User: The target is an HTH araC/xylS-type domain-containing protein from Eubacteriales: MEWLDKMNDAIRYIENHIEEKIDFTTVAHIACCSLSRFQRMFTFVTDITIAEYVRCRRMSLSACELLNSDIKIIELAIKYGYESPEAFTREFQAFHGVSPTSVRKLGIHNNFPPISFEITINGGNFNM

The starting design is a 64-residue minibinder: RTGVYEAAIKIRPGIVKYFRVYADDNGDITRVILDDTKFDGDDEDREFVLLIAEAILRAIRRRR

Modelled complex:
């Protein structure tokens, strides 16, 4: 389980720093990997890049922030490091299928929960 | 020891990777199949597949 624990620790670090600039070298170090090896391993296991994971998580969290506060689009863009409210809105629409304003009005949005790595043993013939 | 073991790694709701792990009498991994794809010694992802397979075997042994 040491490998799974290290991968889950890396995810936990990402989630705890999701509103900040994330140093992916630090993430890889937590997983006891070089950055290159960690990125390949993450993509192999999850079928998405670590950068895409972070982007999807931020978009999901942004929808919740829109529903639960009066945060402005420009504030979300700044918080998550987008170059402009326009860039944020394009990414938001690509992810959610609706604009940030529509989420606030209608409550309709996609969700992308945090990844966790769990092994479930489904069965097997165990020869004594 | 010797046997075929099936396990799943849950990544997120609705996304699961299935492993079938073959082990010999020494408990050494002889074959791994991920989602019906066989991995061999020349695959660039082989080290990741083996790391996961060892975690699966370790989890199975812990249950006993």
């Amino acid at each position: 389980m040491e490998w799974l624990d290290k991968m889950n620790d890396a995810i936990r670090y990402i989630e705890n720093h999701i509103e900040e600039k994330i140093d992916f070298t630090t993430v890889a170090h937590i997983a006891c990997c070089s950055l290159s090896r960690f990125q390949r391993m993450f993509t192999f296991v999850t079928d998405i890049t670590i950068a895409e994971y972070v982007r999807c998580r931020r978009m999901s969290l942004s929808a919740c922030e829109l529903l639960n506060s009066d945060i402005k689009i420009i504030e979300l863009a700044i918080k998550y490091g987008y170059e402009s409210p326009e860039a944020f809105t394009r990414e938001f629409q690509a992810f959610h299928g609706v604009s940030p304003t529509s989420v606030r009005k209608l409550g309709i949005h996609n969700n992308f929960p945090p990844i966790s790595f769990e092994i479930t043993i489904n069965g097997g013939n165990f020869n004594m | 020891r010797t046997g075929v073991y099936e396990a799943a790694i849950k990544i997120r709701p609705g996304i699961v990777k299935y492993f079938r792990v073959y082990a010999d009498d020494n408990g050494d991994i002889t074959r791994v199949i991920l989602d019906d794809t066989k991995f061999d010694g020349d695959d660039e992802d082989r080290e990741f597949v083996l790391l996961i397979a060892e975690a699966i075997l370790r989890a199975i042994r812990r249950r006993r």

How does it sit?

Model: Every structure and change in binding described here is computed, not measured. The binder's first strand pairs with a target strand, with Glu6, Ala8 and Lys10 making backbone hydrogen bonds to target Asn122, Thr120 and Glu118. Binder Leu34, Phe39, Asp45, Phe48 and Val49 gather around target Phe44, and the binder's helix continues past target Trp3, Ile119 and Ile121.

User: The first trial is p.Glu6Asp, at the binder position paired with target Asn122. A colleague expects poorer binding. Do the predictions agree?

Model: No, predicted binding is comparable, so the start remains the current lead. Asp6 loses the backbone bond and only grazes the target. Aspartate generally suits strands poorly, but any cost here seems small.

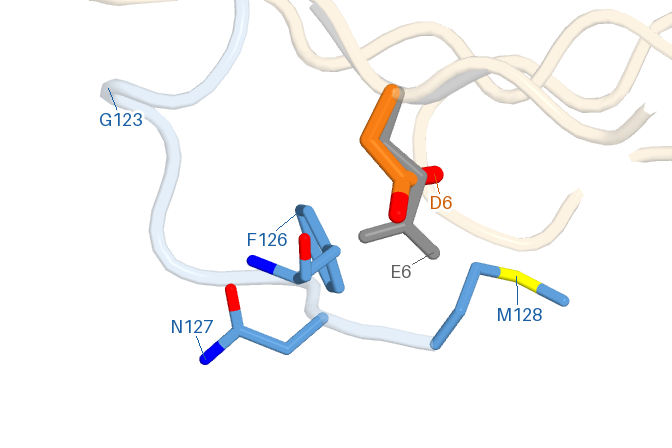
Position of p.Glu6Asp, with the old side chain gray, the new one orange, and target Gly123, Phe126, Asn127 and Met128 blue. In every panel, a dashed line is a polar contact in that particular model; the discussion ignores those that don't recur across predictions.

User: Binder Glu47 forms a salt bridge with target Arg37. Would predicted binding suffer with p.Glu47Pro?

Model: No, it is predicted to hold steady. Proline cannot keep that bridge, which suggests it is dispensable, although this variant cannot be placed reliably.

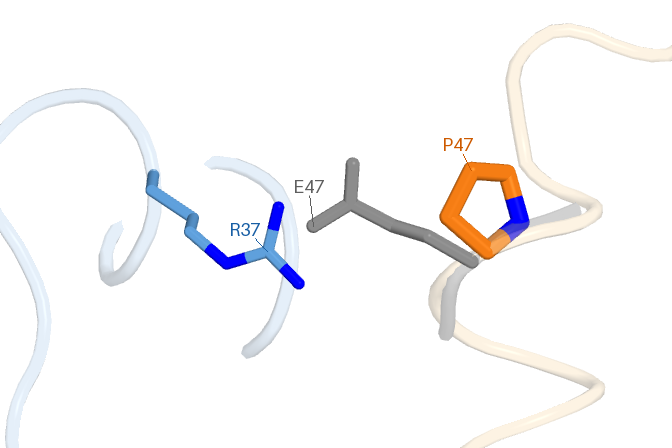
Position of p.Glu47Pro, with target Arg37.

User: Asp45, in the binder's helix, rests against target Phe44. Is p.Asp45Arg modelled as a stronger binder?

Model: No, it is computed to be equivalent. Arg45 also rests on target Phe44, so the sign of the charge probably matters little.

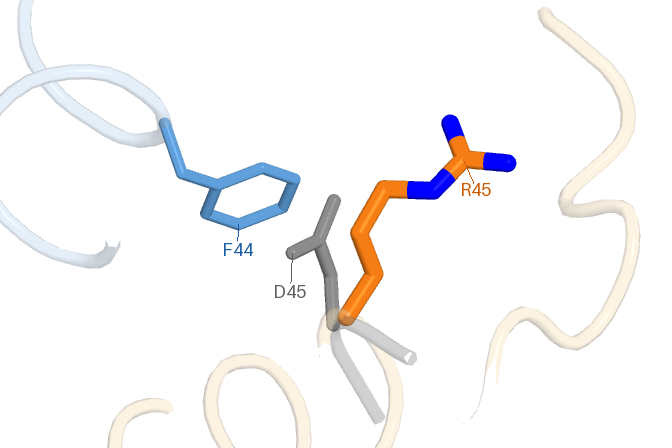
Position of p.Asp45Arg, with target Phe44.

User: Binder Arg58 just brushes target Glu2. Would p.Arg58Glu be an upgrade?

Model: No, the prediction is more of a wash. The new pose is uncertain, but such a marginal contact may have little to contribute.

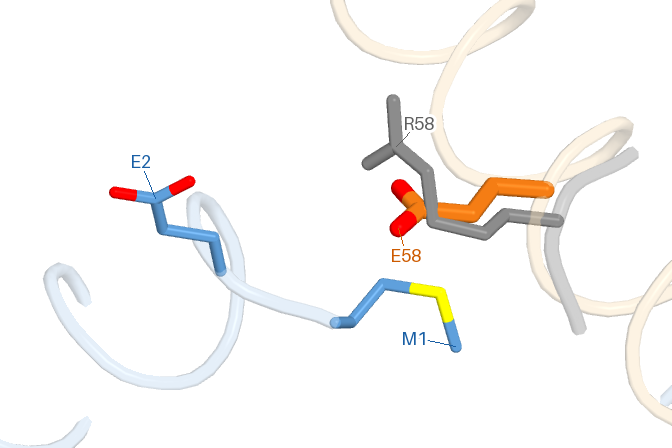
Position of p.Arg58Glu, with target Met1 and Glu2.

User: Does combining p.Tyr5Arg, p.Lys17Arg, p.Leu51Ile and p.Arg63Lys impair computed binding?

Model: Binder Tyr5 and Leu51 hardly reach the target, Lys17 meets target Val45 and forms a salt bridge with target Asp47, and Arg63 lies against target Ile121. With the mutations, predicted binding is left intact. Arg5 and Ile51 settle on target Phe126 and Trp3, Lys63 keeps the old contact, and Arg17 trades the bridge for hydrogen bonds to the backbone of target Phe44 and Val45. Gains and losses may cancel.

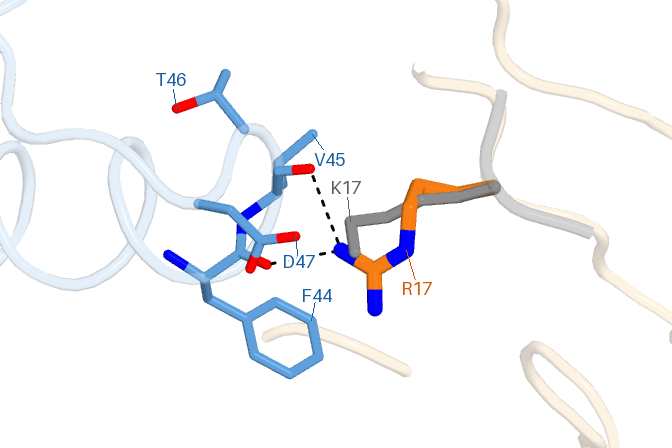
Position of p.Lys17Arg, with target Phe44, Val45, Thr46 and Asp47.

User: The mutations p.Glu6Leu, p.Ala8Thr and p.Lys10Ser alter the residues paired with target Asn122, Thr120 and Glu118. Are they together a predicted improvement?

Model: No, they are modelled as roughly equal to the lead and are not kept. Backbone pairing may tolerate different side chains, but the pose is too uncertain to confirm that.

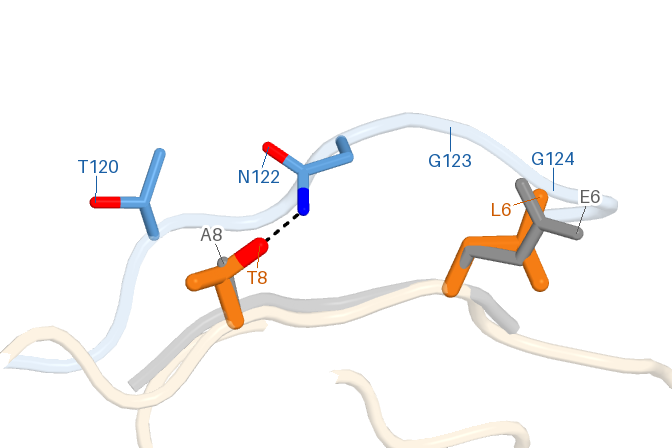
Positions of p.Glu6Leu and p.Ala8Thr, with target Thr120, Asn122, Gly123 and Gly124.

User: My colleague thinks a variant with p.Arg1Leu, p.Val4Leu, p.Glu6Leu and p.Arg63Gln is predicted to bind more poorly. Is that so?

Model: Binder Arg1 has no lasting contact, Val4 skims target Gly124 and Asn125, Glu6 pairs with target Asn122, and Arg63 meets target Ile121. Yes, binding is predicted to weaken. No dependable pose explains why, and no single mutation can be blamed.

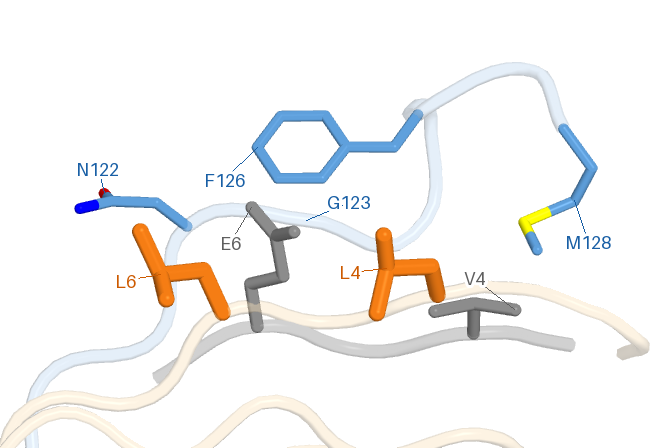
Positions of p.Glu6Leu and p.Val4Leu, with target Asn122, Gly123, Phe126 and Met128.

User: Binder Arg64 has no settled partner on the target. Would modelled binding suffer with p.Arg64Gln?

Model: No, it is expected to hold. Gln64 only grazes target Phe126, so this chain end probably contributes little.

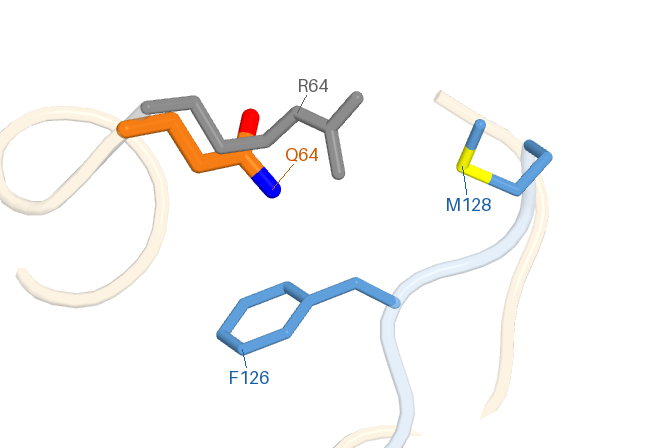
Position of p.Arg64Gln, with target Phe126 and Met128.

User: Binder Thr2 lightly touches target Asn125 and Asn127. Is p.Thr2Val expected to be stronger?

Model: No, it is predicted to be equivalent. Val2 merely brushes the target's last residues, probably too loosely for a nonpolar side chain to help.

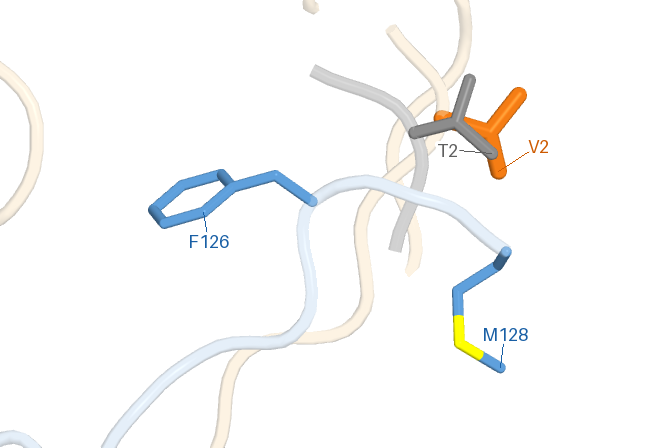
Position of p.Thr2Val, with target Phe126 and Met128.

User: Suppose p.Asp45Val replaces the binder aspartate lying on target Phe44. Is that an upgrade?

Model: No, it is a predicted downgrade, with no reliable pose. Since arginine is tolerated here, losing the negative charge is an unlikely cause. Valine branches close to the backbone, which may suit this helix poorly.

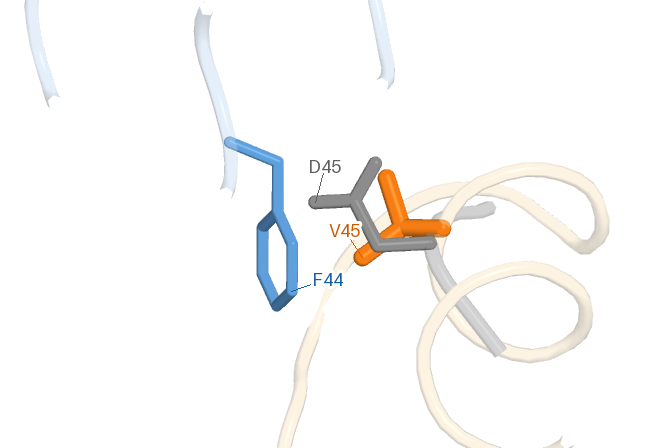
Position of p.Asp45Val, with target Phe44.

User: Does the set p.Tyr5Glu, p.Ala8Leu, p.Asp45Ala and p.Ile60Phe impair predicted binding?

Model: Binder Tyr5 skims target Gly124 and Asn125, Ala8 pairs with target Thr120, and Asp45 and Ile60 lie on target Phe44 and Ile121. Yes, modelled binding is impaired, so the start is still the lead. Leu8 or Phe60 might crowd the interface, but simultaneous changes and an uncertain pose leave the cause open.

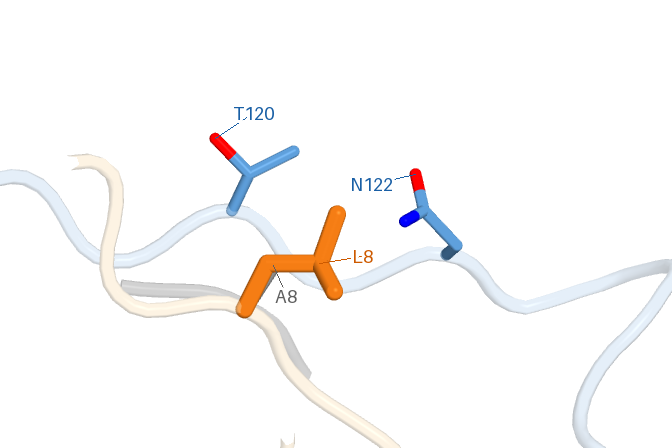
Position of p.Ala8Leu, with target Thr120 and Asn122.

User: Is p.Ala8Thr alone, at the position paired with target Thr120, predicted to improve on the current lead?

Model: Yes, it is a predicted improvement and becomes the lead. Thr8 keeps the backbone pairing and adds a hydrogen bond to target Asn122, so a small hydroxyl side chain likely suits this polar face of the strand. Binder Ile11 and Arg12 also gain contacts with target Phe117 and Ile115, while Pro13 leaves target Pro113.

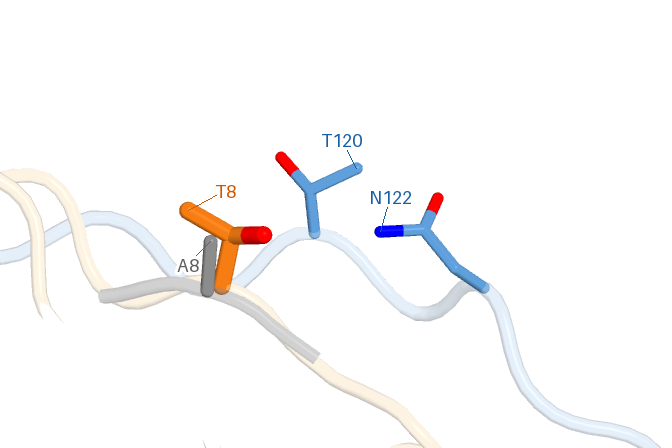
Position of p.Ala8Thr, with target Thr120 and Asn122.

User: Binder Ile9 sits against target Ile119. Is the p.Ile9Leu variant predicted to bind more poorly, as my colleague suspects?

Model: No, it is predicted to bind more strongly and is carried forward. Leu9 meets target Trp3 instead, while binder Arg12 loses target Phe112. Leucine branches farther from the backbone, which may help it reach the tryptophan ring.

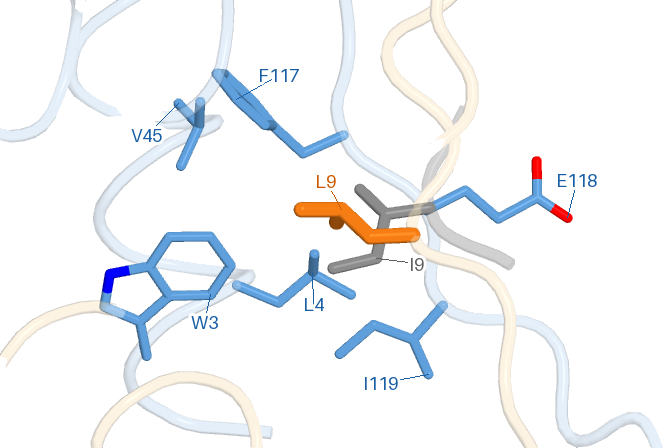
Position of p.Ile9Leu, with target residues including Trp3, Phe117 and Ile119.

User: Would predicted binding suffer with p.Thr2Ile, p.Gly3Arg and p.Lys17His?

Model: Binder Thr2 and Gly3 brush the target's tail, while Lys17 touches target Val45 and bridges to target Asp47. No, computed binding actually improves, and all three join the lead. Ile2 and Arg3 still make only light contact, and His17 exchanges the salt bridge for a hydrogen bond to the backbone of target Val45. That bond may help, but its effect is not isolated.

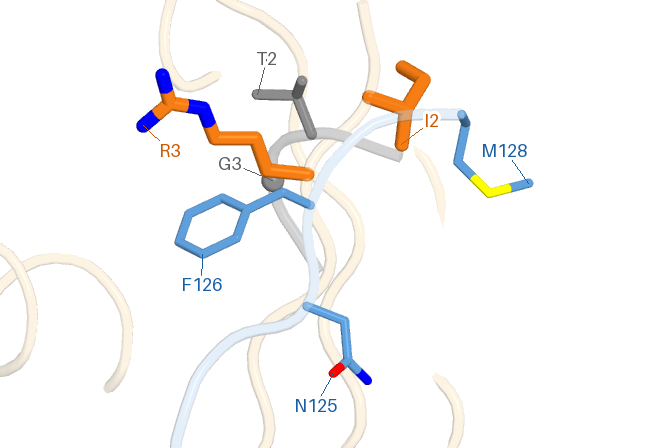
Positions of p.Thr2Ile and p.Gly3Arg, with the old binder laid onto the new pose and target Asn125, Phe126 and Met128.

User: Is a variant with p.Tyr22Phe, p.Leu34Met, p.Ile60Val and p.Arg63Gln computed to be stronger than the current lead?

Model: Binder Tyr22 has no regular contact, Leu34 lies on target Phe44, and Ile60 meets target Ile121, which Arg63 now only grazes. Yes, the variant is predicted to be stronger and takes the lead. Met34 and Val60 keep the old partners, Phe22 brushes target Asn127, and Gln63 and Ala59 close onto target Ile121. Binder Arg1 and Glu44 also pick up target Phe126 and Arg40. A snugger helix end is a plausible reason, though the credit belongs to the set.

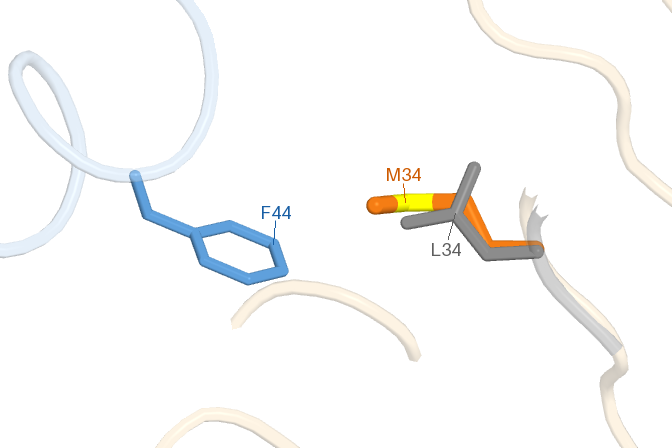
Position of p.Leu34Met, with target Phe44.

User: Binder Glu6 now pairs with target Asn122 and Gly123. Would swapping in p.Glu6Leu be an upgrade?

Model: No, it is a predicted wash and is not kept. Leu6 retains the pairing and leans on target Asn122, but binder Arg1 loses target Phe126, and Ile2 loses its backbone bond to target Asn127. These shifts may offset each other.

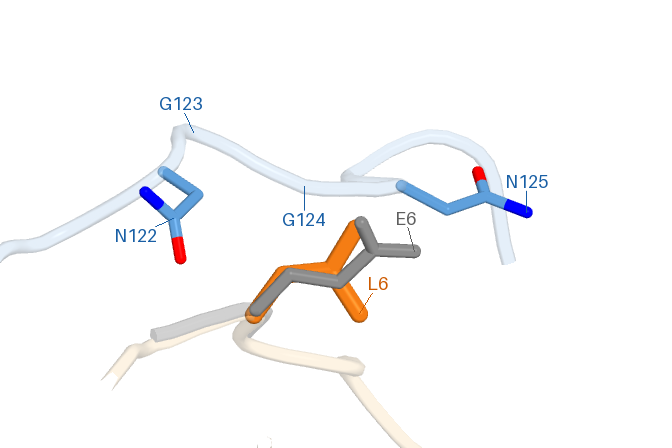
Position of p.Glu6Leu, with target Asn122, Gly123, Gly124 and Asn125.

User: Do p.Arg1Asn, p.Ala55Ile and p.Ala59Gln together impair modelled binding?

Model: Binder Arg1 rests on target Phe126, Ala55 skims target Met1, Trp3 and Ile119, and Ala59 meets target Met1 and Ile121. Yes, predicted binding is impaired, so the lead stands. Ile55 presses on target Trp3 and Ile119, and Gln59 hydrogen-bonds to the latter's backbone. However, Asn1 has no stable contact, Ile2 and Val4 lose their hold on target Asn127, and Gln63 leaves target Ile121. Added bulk may displace the helix, though losing Arg1 could also matter.

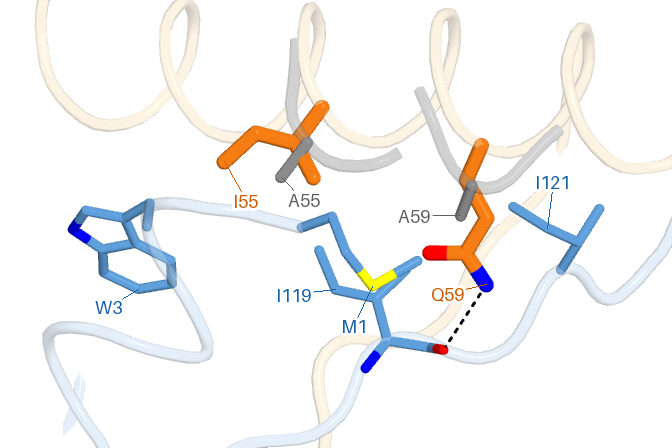
Positions of p.Ala59Gln and p.Ala55Ile, with target Met1, Trp3, Ile119 and Ile121.

User: Which design is best overall, and what does this target want?

Model: The best carries p.Thr2Ile, p.Gly3Arg, p.Ala8Thr, p.Ile9Leu, p.Lys17His, p.Tyr22Phe, p.Leu34Met, p.Ile60Val and p.Arg63Gln. It is predicted to bind far better than the start, with a confidently modelled interface: RIRVYEATLKIRPGIVHYFRVFADDNGDITRVIMDDTKFDGDDEDREFVLLIAEAILRAVRRQR

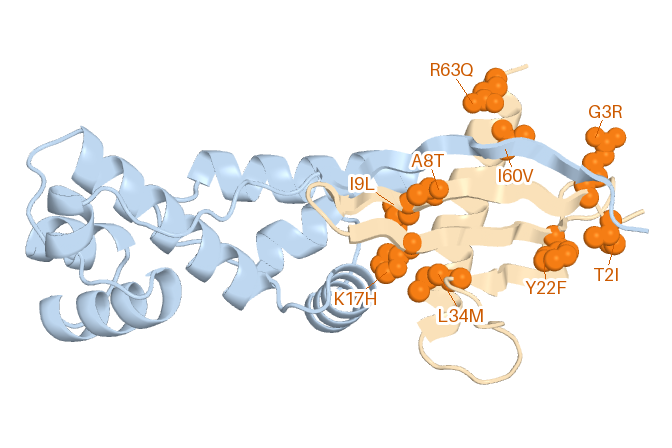
The final complex, with the target pale blue, the binder pale orange and side chains that differ from the start as orange spheres.

The predictions favor a binder whose backbone pairs along the target's last strand and tail, through binder positions 2, 4, 6, 8, 10 and 12. The clearest side-chain preferences are threonine at 8, bonding to target Asn122, and leucine at 9, against target Trp3.

Nonpolar contacts carry much of the rest. Binder Met34, Phe39, Phe48 and Val49 surround target Phe44, Ile11 meets target Val45 and Phe117, Leu51 and Ile52 cover target Trp3, and Ile56, Ala59 and Val60 follow target Ile119 and Ile121. Binder His17, Met34, Val60 and Gln63 are favored only as members of sets, and the starting salt bridges appear replaceable.

The predictions argue against valine at binder position 45 and, more tentatively because other mutations accompany them, against bulkier side chains at 55, 59 and 60.